Mutating an antibody Fv against 5-carboxymethyl-2-hydroxymuconate Delta-isomerase

The target is 5-carboxymethyl-2-hydroxymuconate Delta-isomerase from Motilimonas: MPHLVLDFSEDLASTHDIPALLNAIHNTARDTGLFTPSAIKSRAKPYPFYRIGDMNESAKFLHLTVFLLKGRTDKEKYQFSQLMCRTLSELIDIPGSISVDVRDLDEEVYSKRLP

The starting Fv, numbered sequentially along each chain: VH: QVQLQESGPGLVKPSETLSLTCTVSGGSISNSFMYWGWIRQPPGKGLEWIGSIYYSGITDYNPSLKSRVTISVDTSKNQFSLKMNSMTAADTAVYYCARESRYPGILPAILSDDDLFYWGQGTLVTVSS VL: QSALTQPPSVSGAPGQRVAISCTGSSANIGSLVDVHWYQQLPRTAPKLLIYGDDKRPSGVPDRFSGSQSGTSASLVITGLQPEDEADYFCQSEERGKFITVFGTGTKVTVL

Structure prediction before any mutation:
């Protein structure tokens, strides 16, 4: 059930392979064994306009939001965020910001079409 | 079974650079879930973490040692290395290499418990004046 | 950088219970950060004893147990045996950083 949503500075796509980065994040999540493989959904969205604190226009960002059904402990979510942050950092070295956020979804209000 | 073996000189002169290598066998250093670390223990004293490296080359260092430490990895040789500059008598210690897990709460089904943390035998490095 | 605080020594007679504290701060012991424990016999490398606060690797006797509460962790040895005489170290990390922190170490003496 996890959704892996990568927001990124649009100009990174001209110098980096964003589909490969997305695949690496997806595969790392799959390889933990925490999720049914077919349930993992990953996407990336570019941002043409952004600002990173007081840094200049050379600064870039990557931000991964992980949405998963609640029930995991805070330690599990923290360790997962650290693993994902390392995975992003391995594949892309940028001036600026790389961050990961893990958010709970309430199963009672979550809907999914079954194939 | 993963094994780690330290190699390098046991004696270093003051002000010179220590260079140690850790050879990993029985498993691949290219592992997305593991870190490869250096830890030292002065005689009769406690453990001090020096730093760790991820197989891609990303390093994390003890802030108190960072200015004189470099850790590197050679995945083709299944090895990682420590260089520590400006050695003094205070740096005399047993130096250990280790495989570290930082994600044990999310990986217990993938890896054996015995493989989560593993230390080499250690090598004594004496800095003689 | 910062060490986790452990008592320098504890002792007990065979069959007794001993406990070793590991005290840190919310930055390195708490609800988010795991604590690991190592046993170091004389002139040997440390060996993993407890990981993830309270989990035992295969081959570690069930008389060793770990727990965490607040900014402290504890290793408990029940049924103390002569072979348990060793140094014991806790380990954590600084929250949000990839920096490993060891405890100051505790010598366990079996009387």
């Amino acid at each position: 059930m996890p959704h892996l949503v990568l927001d990124f500075s649009e100009d990174l796509a001209s110098t980096h392979d964003i589909p490969a980065l997305l695949n690496a994040i997806h595969n790392t999540a799959r390889d933990t064994g925490l999720f049914t493989p077919s349930a993992i959904k990953s996407r990336a969205k570019p941002y043409p306009f952004y600002r990173i604190g007081d840094m200049n226009e050379s600064a870039k960002f990557l931000h991964l939001t992980v949405f998963l059904l609640k029930g995991r402990t805070d330690k599990e979510k923290y360790q997962f965020s650290q693993l994902m942050c390392r995975t992003l950092s391995e594949l892309i070295d940028i001036p600026g910001s790389i961050s990961v956020d893990v958010r709970d979804l309430d199963e009672e209000v979550y809907s999914k079409r079954l194939p | 079974q993963v094994q780690l073996q330290e190699s390098g000189p046991g004696l270093v002169k003051p002000s010179e650079t220590l260079s140690l290598t850790c050879t990993v066998s029985g498993g691949s250093i290219s592992n997305s879930f593991m870190y490869w670390g250096w830890i030292r223990q002065p005689p009769g004293k406690g453990l001090e973490w020096i730093g760790s490296i991820y197989y891609s080359g990303i390093t994390d260092y003890n802030p108190s040692l960072k200015s004189r430490v470099t850790i590197s990895v050679d995945t083709s040789k299944n090895q990682f290395s420590l260089k520590m500059n400006s050695m003094t008598a205070a740096d005399t210690a047993v130096y250990y290499c280790a495989r570290e897990s930082r994600y044990p709460g999310i990986l217990p089904a993938i890896l054996s418990d015995d493989d989560l943390f593993y230390w080499g035998q250690g090598t004594l490095v004496t800095v003689s004046s | 950088q910062s060490a986790l605080t452990q008592p320098p020594s504890v002792s007990g007679a065979p069959g007794q219970r001993v406990a070793i504290s590991c005290t840190g701060s919310s930055a390195n012991i708490g609800s988010l950060v795991d604590v690991h424990w190592y046993q170091q016999l004389p002139r040997t490398a440390p060996k993993l004893l407890i990981y993830g606060d309270d989990k035992r690797p295969s081959g570690v006797p069930d008389r060793f147990s770990g727990s965490q509460s607040g900014t402290s962790a504890s290793l408990v040895i029940t049924g103390l045996q002569p072979e348990d005489e060793a140094d014991y170290f806790c380990q954590s990390e600084e929250r949000g950083k990839f920096i490993t922190v060891f405890g100051t170490g505790t010598k366990v003496t079996v009387l």

Every structure here is a prediction, and every binding outcome is computed from those structures rather than measured.

Trial 1. H:I58L + L:L32S raises predicted affinity and becomes the parent sequence, the design on which further mutations are made. (H: and L: mark the heavy and light chains; target residues have no prefix.) In CDR-H2, leucine keeps the contacts of H:I58 with R86 and S89 but leaves E90, while H:F33 loses T32. In CDR-L1, the smaller serine still lies against D74 and Y78, and its neighbours gain hydrogen bonds: L:S31 to D74, and the L:V33 backbone to K75. Less bulk may let this loop settle against the target helix, though this trial cannot separate the two mutations.

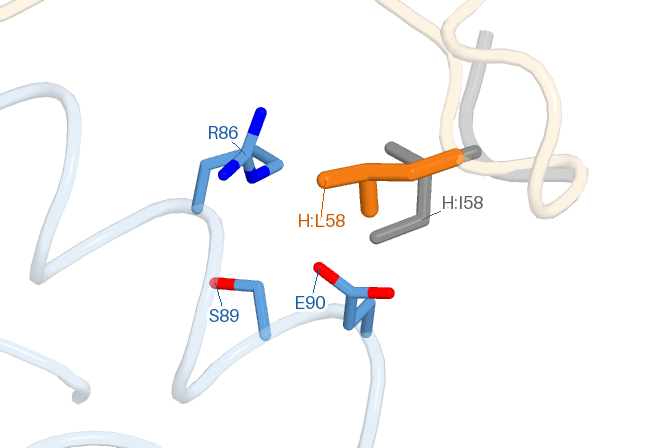
H:I58L beside R86, S89 and E90, with the old side chain gray, the new one orange and target residues blue. The close-ups each come from a single predicted structure, whose polar contacts are dashed; only those that persist from model to model count as bonds in the text.

Trial 2. With L:V33K, computed binding goes down. Lysine preserves valine's contact with Y78, but the backbone hydrogen bond to K75 disappears, and L:S31 and L:S32 both lose D74. A long side chain probably disturbs the fit of CDR-L1.

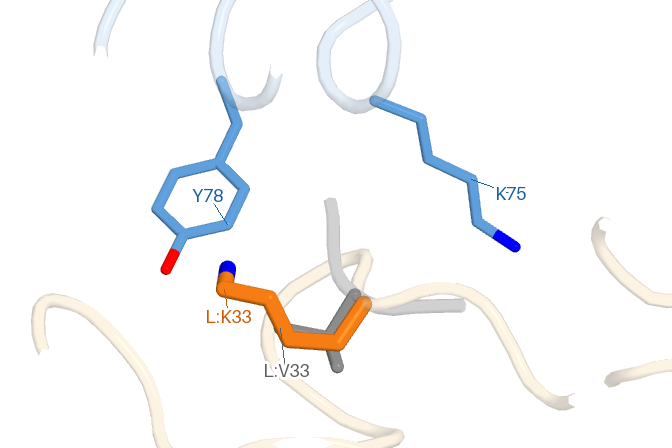
L:V33K with target residues K75 and Y78.

Trial 3. L:G96A, in CDR-L3, ranks worse than the parent sequence. The backbone hydrogen bond to Y78 survives the added methyl group. The changes appear in CDR-L1, where L:S32 gains contact with K75 and L:S31 loses its hydrogen bond to D74, so the cost may be indirect.

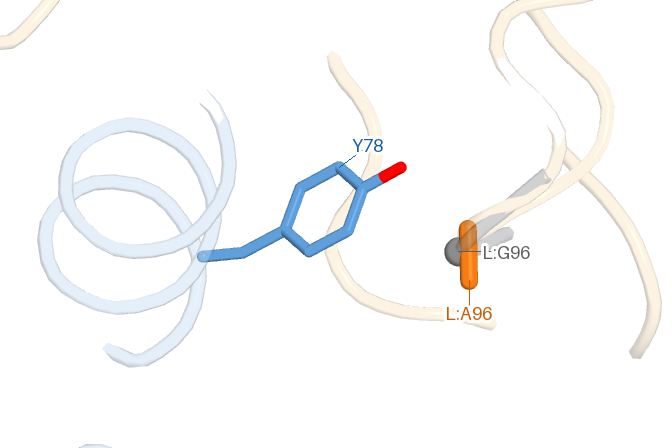
L:G96A with target residue Y78.

Trial 4. For L:S32Y + L:D53P, the predicted effect is strongly negative. Tyrosine gains a hydrogen bond to D74 but gives up Y78, and proline in CDR-L2 cannot replace the salt bridge from L:D53 to K75. The hydrogen bonds from L:S31 and L:V33 also vanish, although H:F33 regains T32. Both crowding in CDR-L1 and the missing charge pair could contribute.

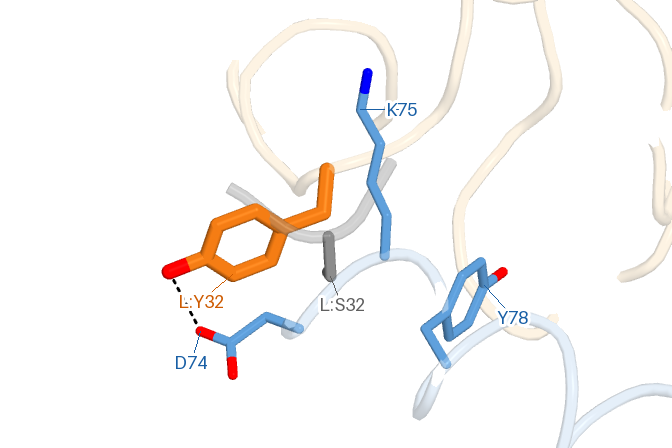
L:S32Y with target residues D74, K75 and Y78.

Trial 5. H:Y103T leaves predicted affinity about the same and is not carried forward. This CDR-H3 tyrosine rests across Q79, Q82 and L83, whereas threonine reaches only Q79. The ring's wider coverage appears dispensable when a small branched side chain takes its place.

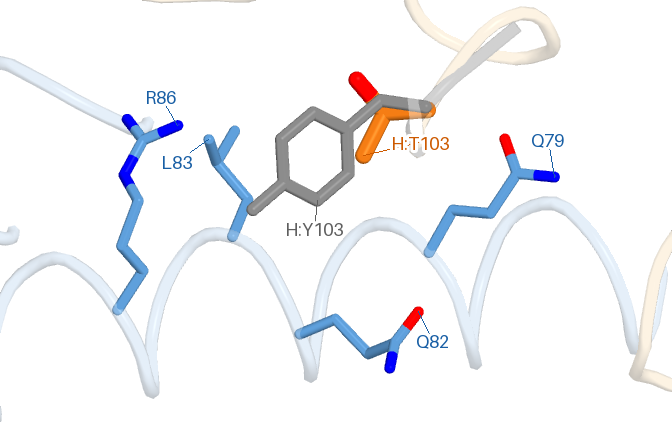
H:Y103T with target residues Q79, Q82, L83 and R86.

Trial 6. L:V33E lowers predicted affinity. Glutamate adds a hydrogen bond to Y78, and H:Y55 forms one to E90, but the backbone bond to K75 and the contacts of L:S31 and L:S32 with D74 are lost. Opposite charges at L:33 produce the same losses, suggesting that the loop depends on valine's compact, nonpolar shape.

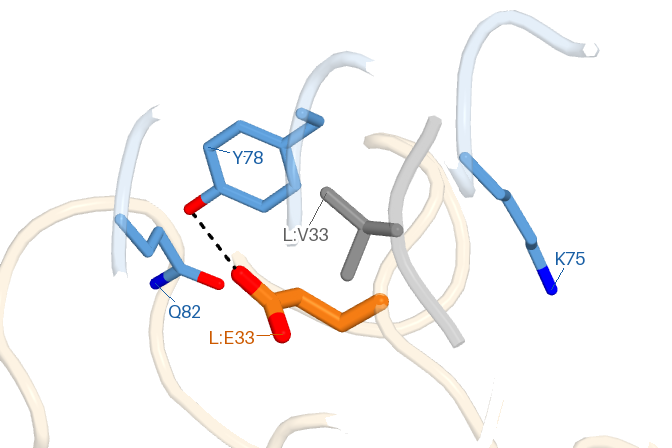
L:V33E with target residues K75, Y78 and Q82.

Trial 7. L:S32L restores the starting leucine, and computed binding goes down. Like serine, it touches D74 and Y78, but the hydrogen bonds from L:S31 to D74 and from L:V33 to K75 disappear. Heavy-chain contacts with T32 and E90 return without compensating. Because H:L58 stays in place, this reversal isolates a benefit of serine, which seems to lie in what it allows its neighbours to do.

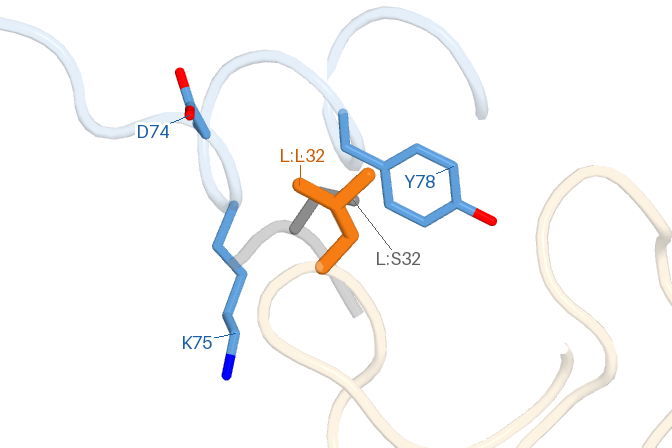
L:S32L with target residues D74, K75 and Y78.

Trial 8. With H:I106V, predicted affinity decreases. This CDR-H3 isoleucine meets the hydrophobic L34, F80 and L83, along with E76 and Q79. Valine, one carbon smaller, no longer reaches E76 or L83; H:Y103 also loses Q79, and L:S31 loses D74. The patch probably needs isoleucine's extra reach.

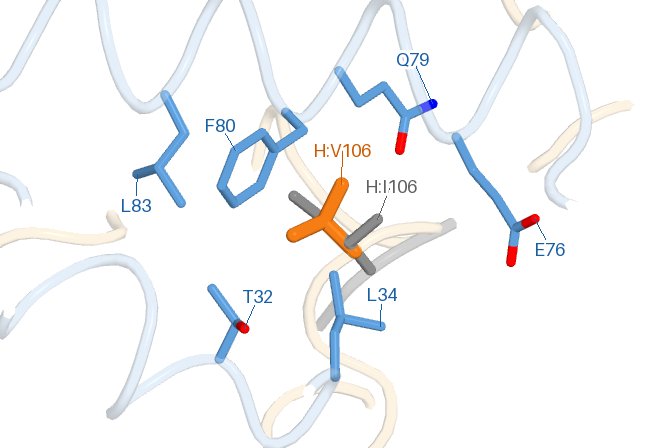
H:I106V with target residues including L34, E76, Q79, F80 and L83.

Trial 9. H:Y103A ranks far worse. Alanine loses Q82 and L83 and only grazes Q79, while H:I106 loses L83 and L:S31 loses D74. H:R102 gains a salt bridge to E90 and a hydrogen bond to the L83 backbone, which suggests that CDR-H3 rearranges. Since threonine is tolerated, this position may need some minimum bulk to support the loop, without needing an aromatic ring.

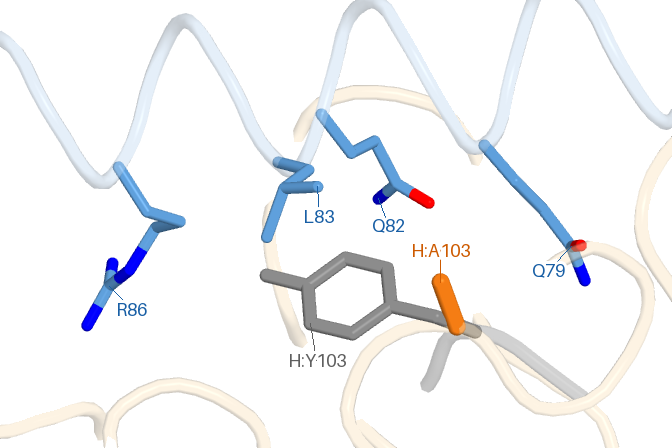
H:Y103A with target residues Q79, Q82, L83 and R86.

Trial 10. The predicted effect of H:I106Y + L:S31R is negative. Tyrosine merely brushes T32 and L34, apparently too large for the space isoleucine fills. Arginine gives up serine's hydrogen bond to D74 and finds no lasting partner. The backbone bond from H:G105 to Q79 also goes, while H:R102 pairs with E90. Either mutation could account for the decline.

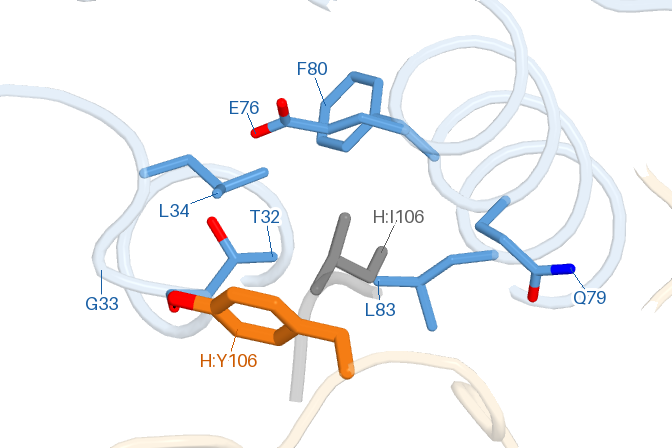
H:I106Y with target residues including T32, L34, Q79, F80 and L83.

Trial 11. With L:S31K + L:S32L, predicted affinity is lower. Lysine replaces serine's hydrogen bond to D74 with a salt bridge, and leucine still touches D74 and Y78, but L:V33 loses both K75 and Y78. L:S32L is unfavorable alone, so the lysine's own effect is unknown. Its new charge pair is not enough to rescue the combination.

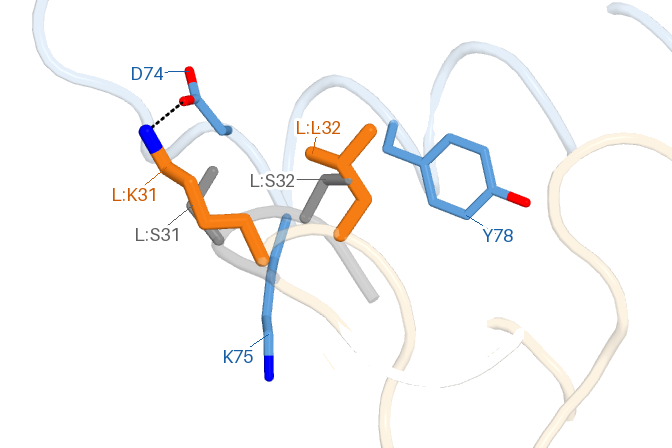
L:S31K + L:S32L with target residues D74, K75 and Y78.

Trial 12. L:G96H sends computed binding down. Histidine keeps the backbone hydrogen bond to Y78, but L:E93 no longer rests against that ring. As with alanine here, L:S31 loses D74, again pointing to a cost paid by other residues.

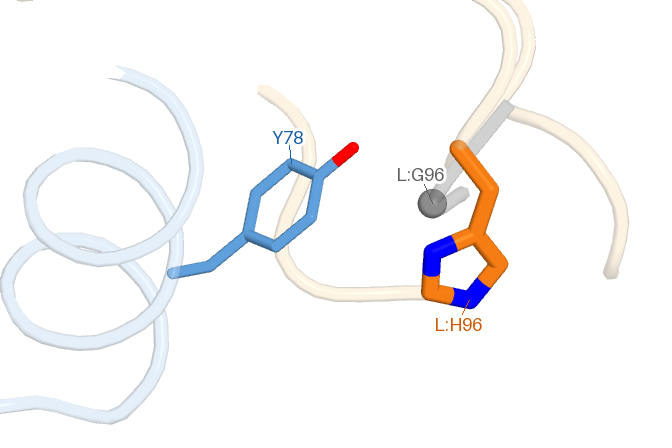
L:G96H with target residue Y78.

Trial 13. L:R95K ranks better and joins the parent sequence. Arginine and lysine both carry a positive charge, and both lie against Y78 from this CDR-L3 position. Nothing else in the contacts changes, so they do not explain the gain.

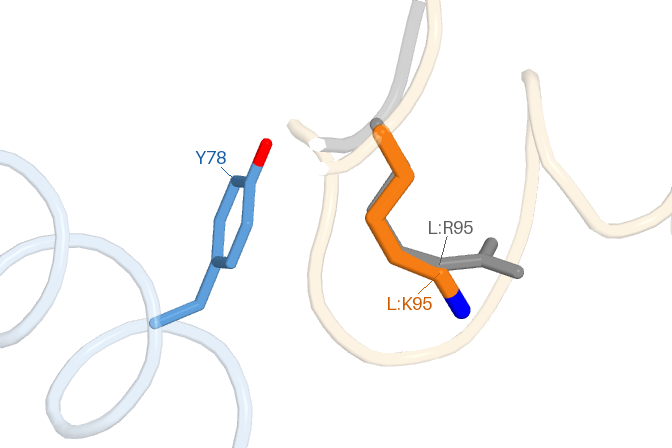
L:R95K with target residue Y78.

Trial 14. With H:G105E, predicted affinity increases, and the mutation is carried forward. Glycine at this CDR-H3 position offers only a backbone hydrogen bond to Q79. Glutamate keeps that bond and adds contact with K75, E76 and Q79, while H:L107 gains T32. The extra surface is a plausible source of the gain. A negative charge near K75 may also help, though no salt bridge is modelled.

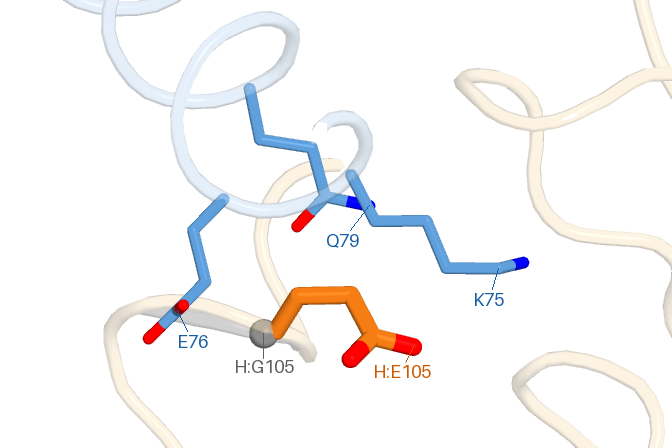
H:G105E with target residues K75, E76 and Q79.

Trial 15. L:D34R has a negative predicted effect. This CDR-L1 aspartate forms a salt bridge with K75 and a hydrogen bond to Q79. Arginine loses both and makes only faint contact with Q79 and Q82. A long, positive side chain is probably a poor match for a site facing a lysine.

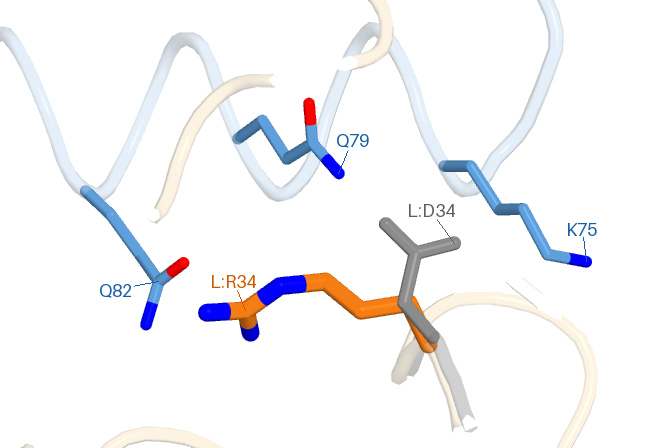
L:D34R with target residues K75, Q79 and Q82.

Trial 16. With L:G96R, computed binding is essentially unchanged, and the parent sequence keeps glycine. The backbone bond to Y78 persists, and this time L:S31 holds on to D74. Size alone therefore cannot explain the alanine and histidine results. The difference could reflect arginine's flexibility or the two mutations since added to the parent sequence.

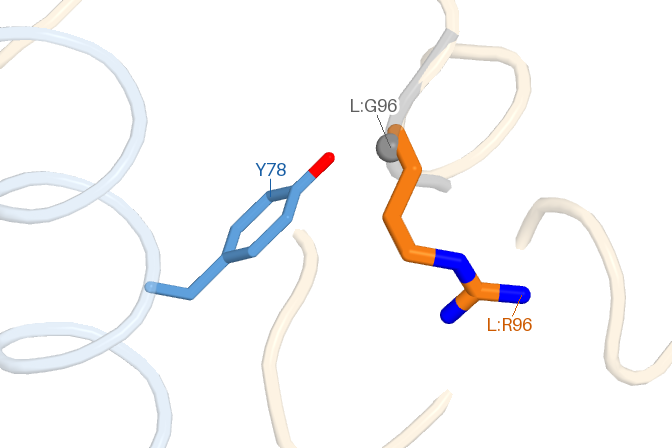
L:G96R with target residue Y78.

Trial 17. L:F98Y ranks about level with the parent sequence and is not kept. In CDR-L3, phenylalanine touches Q82 and C85, whereas tyrosine touches Q82 and R86 and hydrogen bonds to the Q82 backbone. R86 gains a hydrogen bond from H:Y35 and a salt bridge with H:D60, but loses its hydrogen bonds to H:Y54 and the H:S32 backbone. The gains and losses seem to cancel.

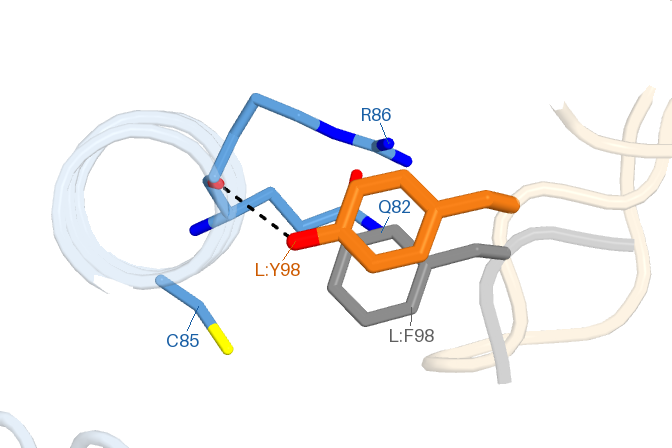
L:F98Y with target residues Q82, C85 and R86.

The best design overall comes from trial 14 and carries H:I58L + H:G105E + L:L32S + L:R95K. It ranks far better than the start, and its interface is modelled with confidence.

Its sequence: VH: QVQLQESGPGLVKPSETLSLTCTVSGGSISNSFMYWGWIRQPPGKGLEWIGSIYYSGLTDYNPSLKSRVTISVDTSKNQFSLKMNSMTAADTAVYYCARESRYPEILPAILSDDDLFYWGQGTLVTVSS VL: QSALTQPPSVSGAPGQRVAISCTGSSANIGSSVDVHWYQQLPRTAPKLLIYGDDKRPSGVPDRFSGSQSGTSASLVITGLQPEDEADYFCQSEEKGKFITVFGTGTKVTVL

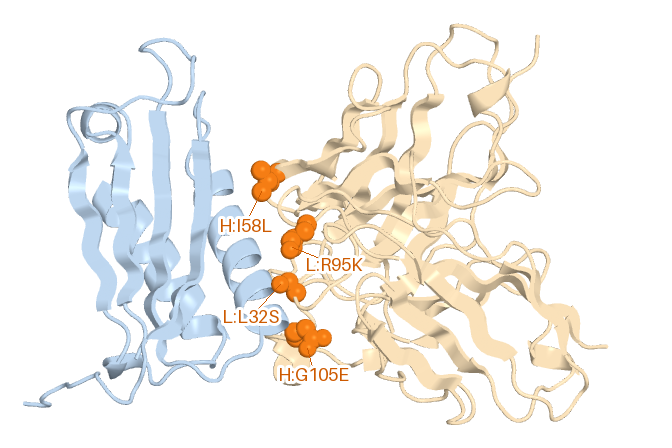
The final complex, with the target pale blue, the binder pale orange and side chains that differ from the start as orange spheres.

The predictions favor a binder that meets D74, K75 and Y78 with a closely fitted, largely polar light-chain surface. That means serine at L:31 to hydrogen bond with D74, a small residue at L:32, valine at L:33, and aspartates at L:34 and L:53 to pair with K75, although L:31 and L:53 are never tested alone. Beside Y78, lysine is preferred to arginine at L:95, and nothing tried improves on glycine at L:96.

On the heavy chain, the predictions favor isoleucine at H:106 for the patch formed by L34, F80 and L83, glutamate over glycine at H:105, and tyrosine or threonine at H:103. Farther along the target helix, phenylalanine and tyrosine serve about equally at L:98. H:Y35, H:Y54 and H:L58 surround R86, though no separate benefit is established for that leucine. The changes to avoid are bulk at L:32, long charged side chains at L:33, charge reversal at L:34, alanine or histidine at L:96, a shorter side chain at H:106 and, especially, alanine at H:103.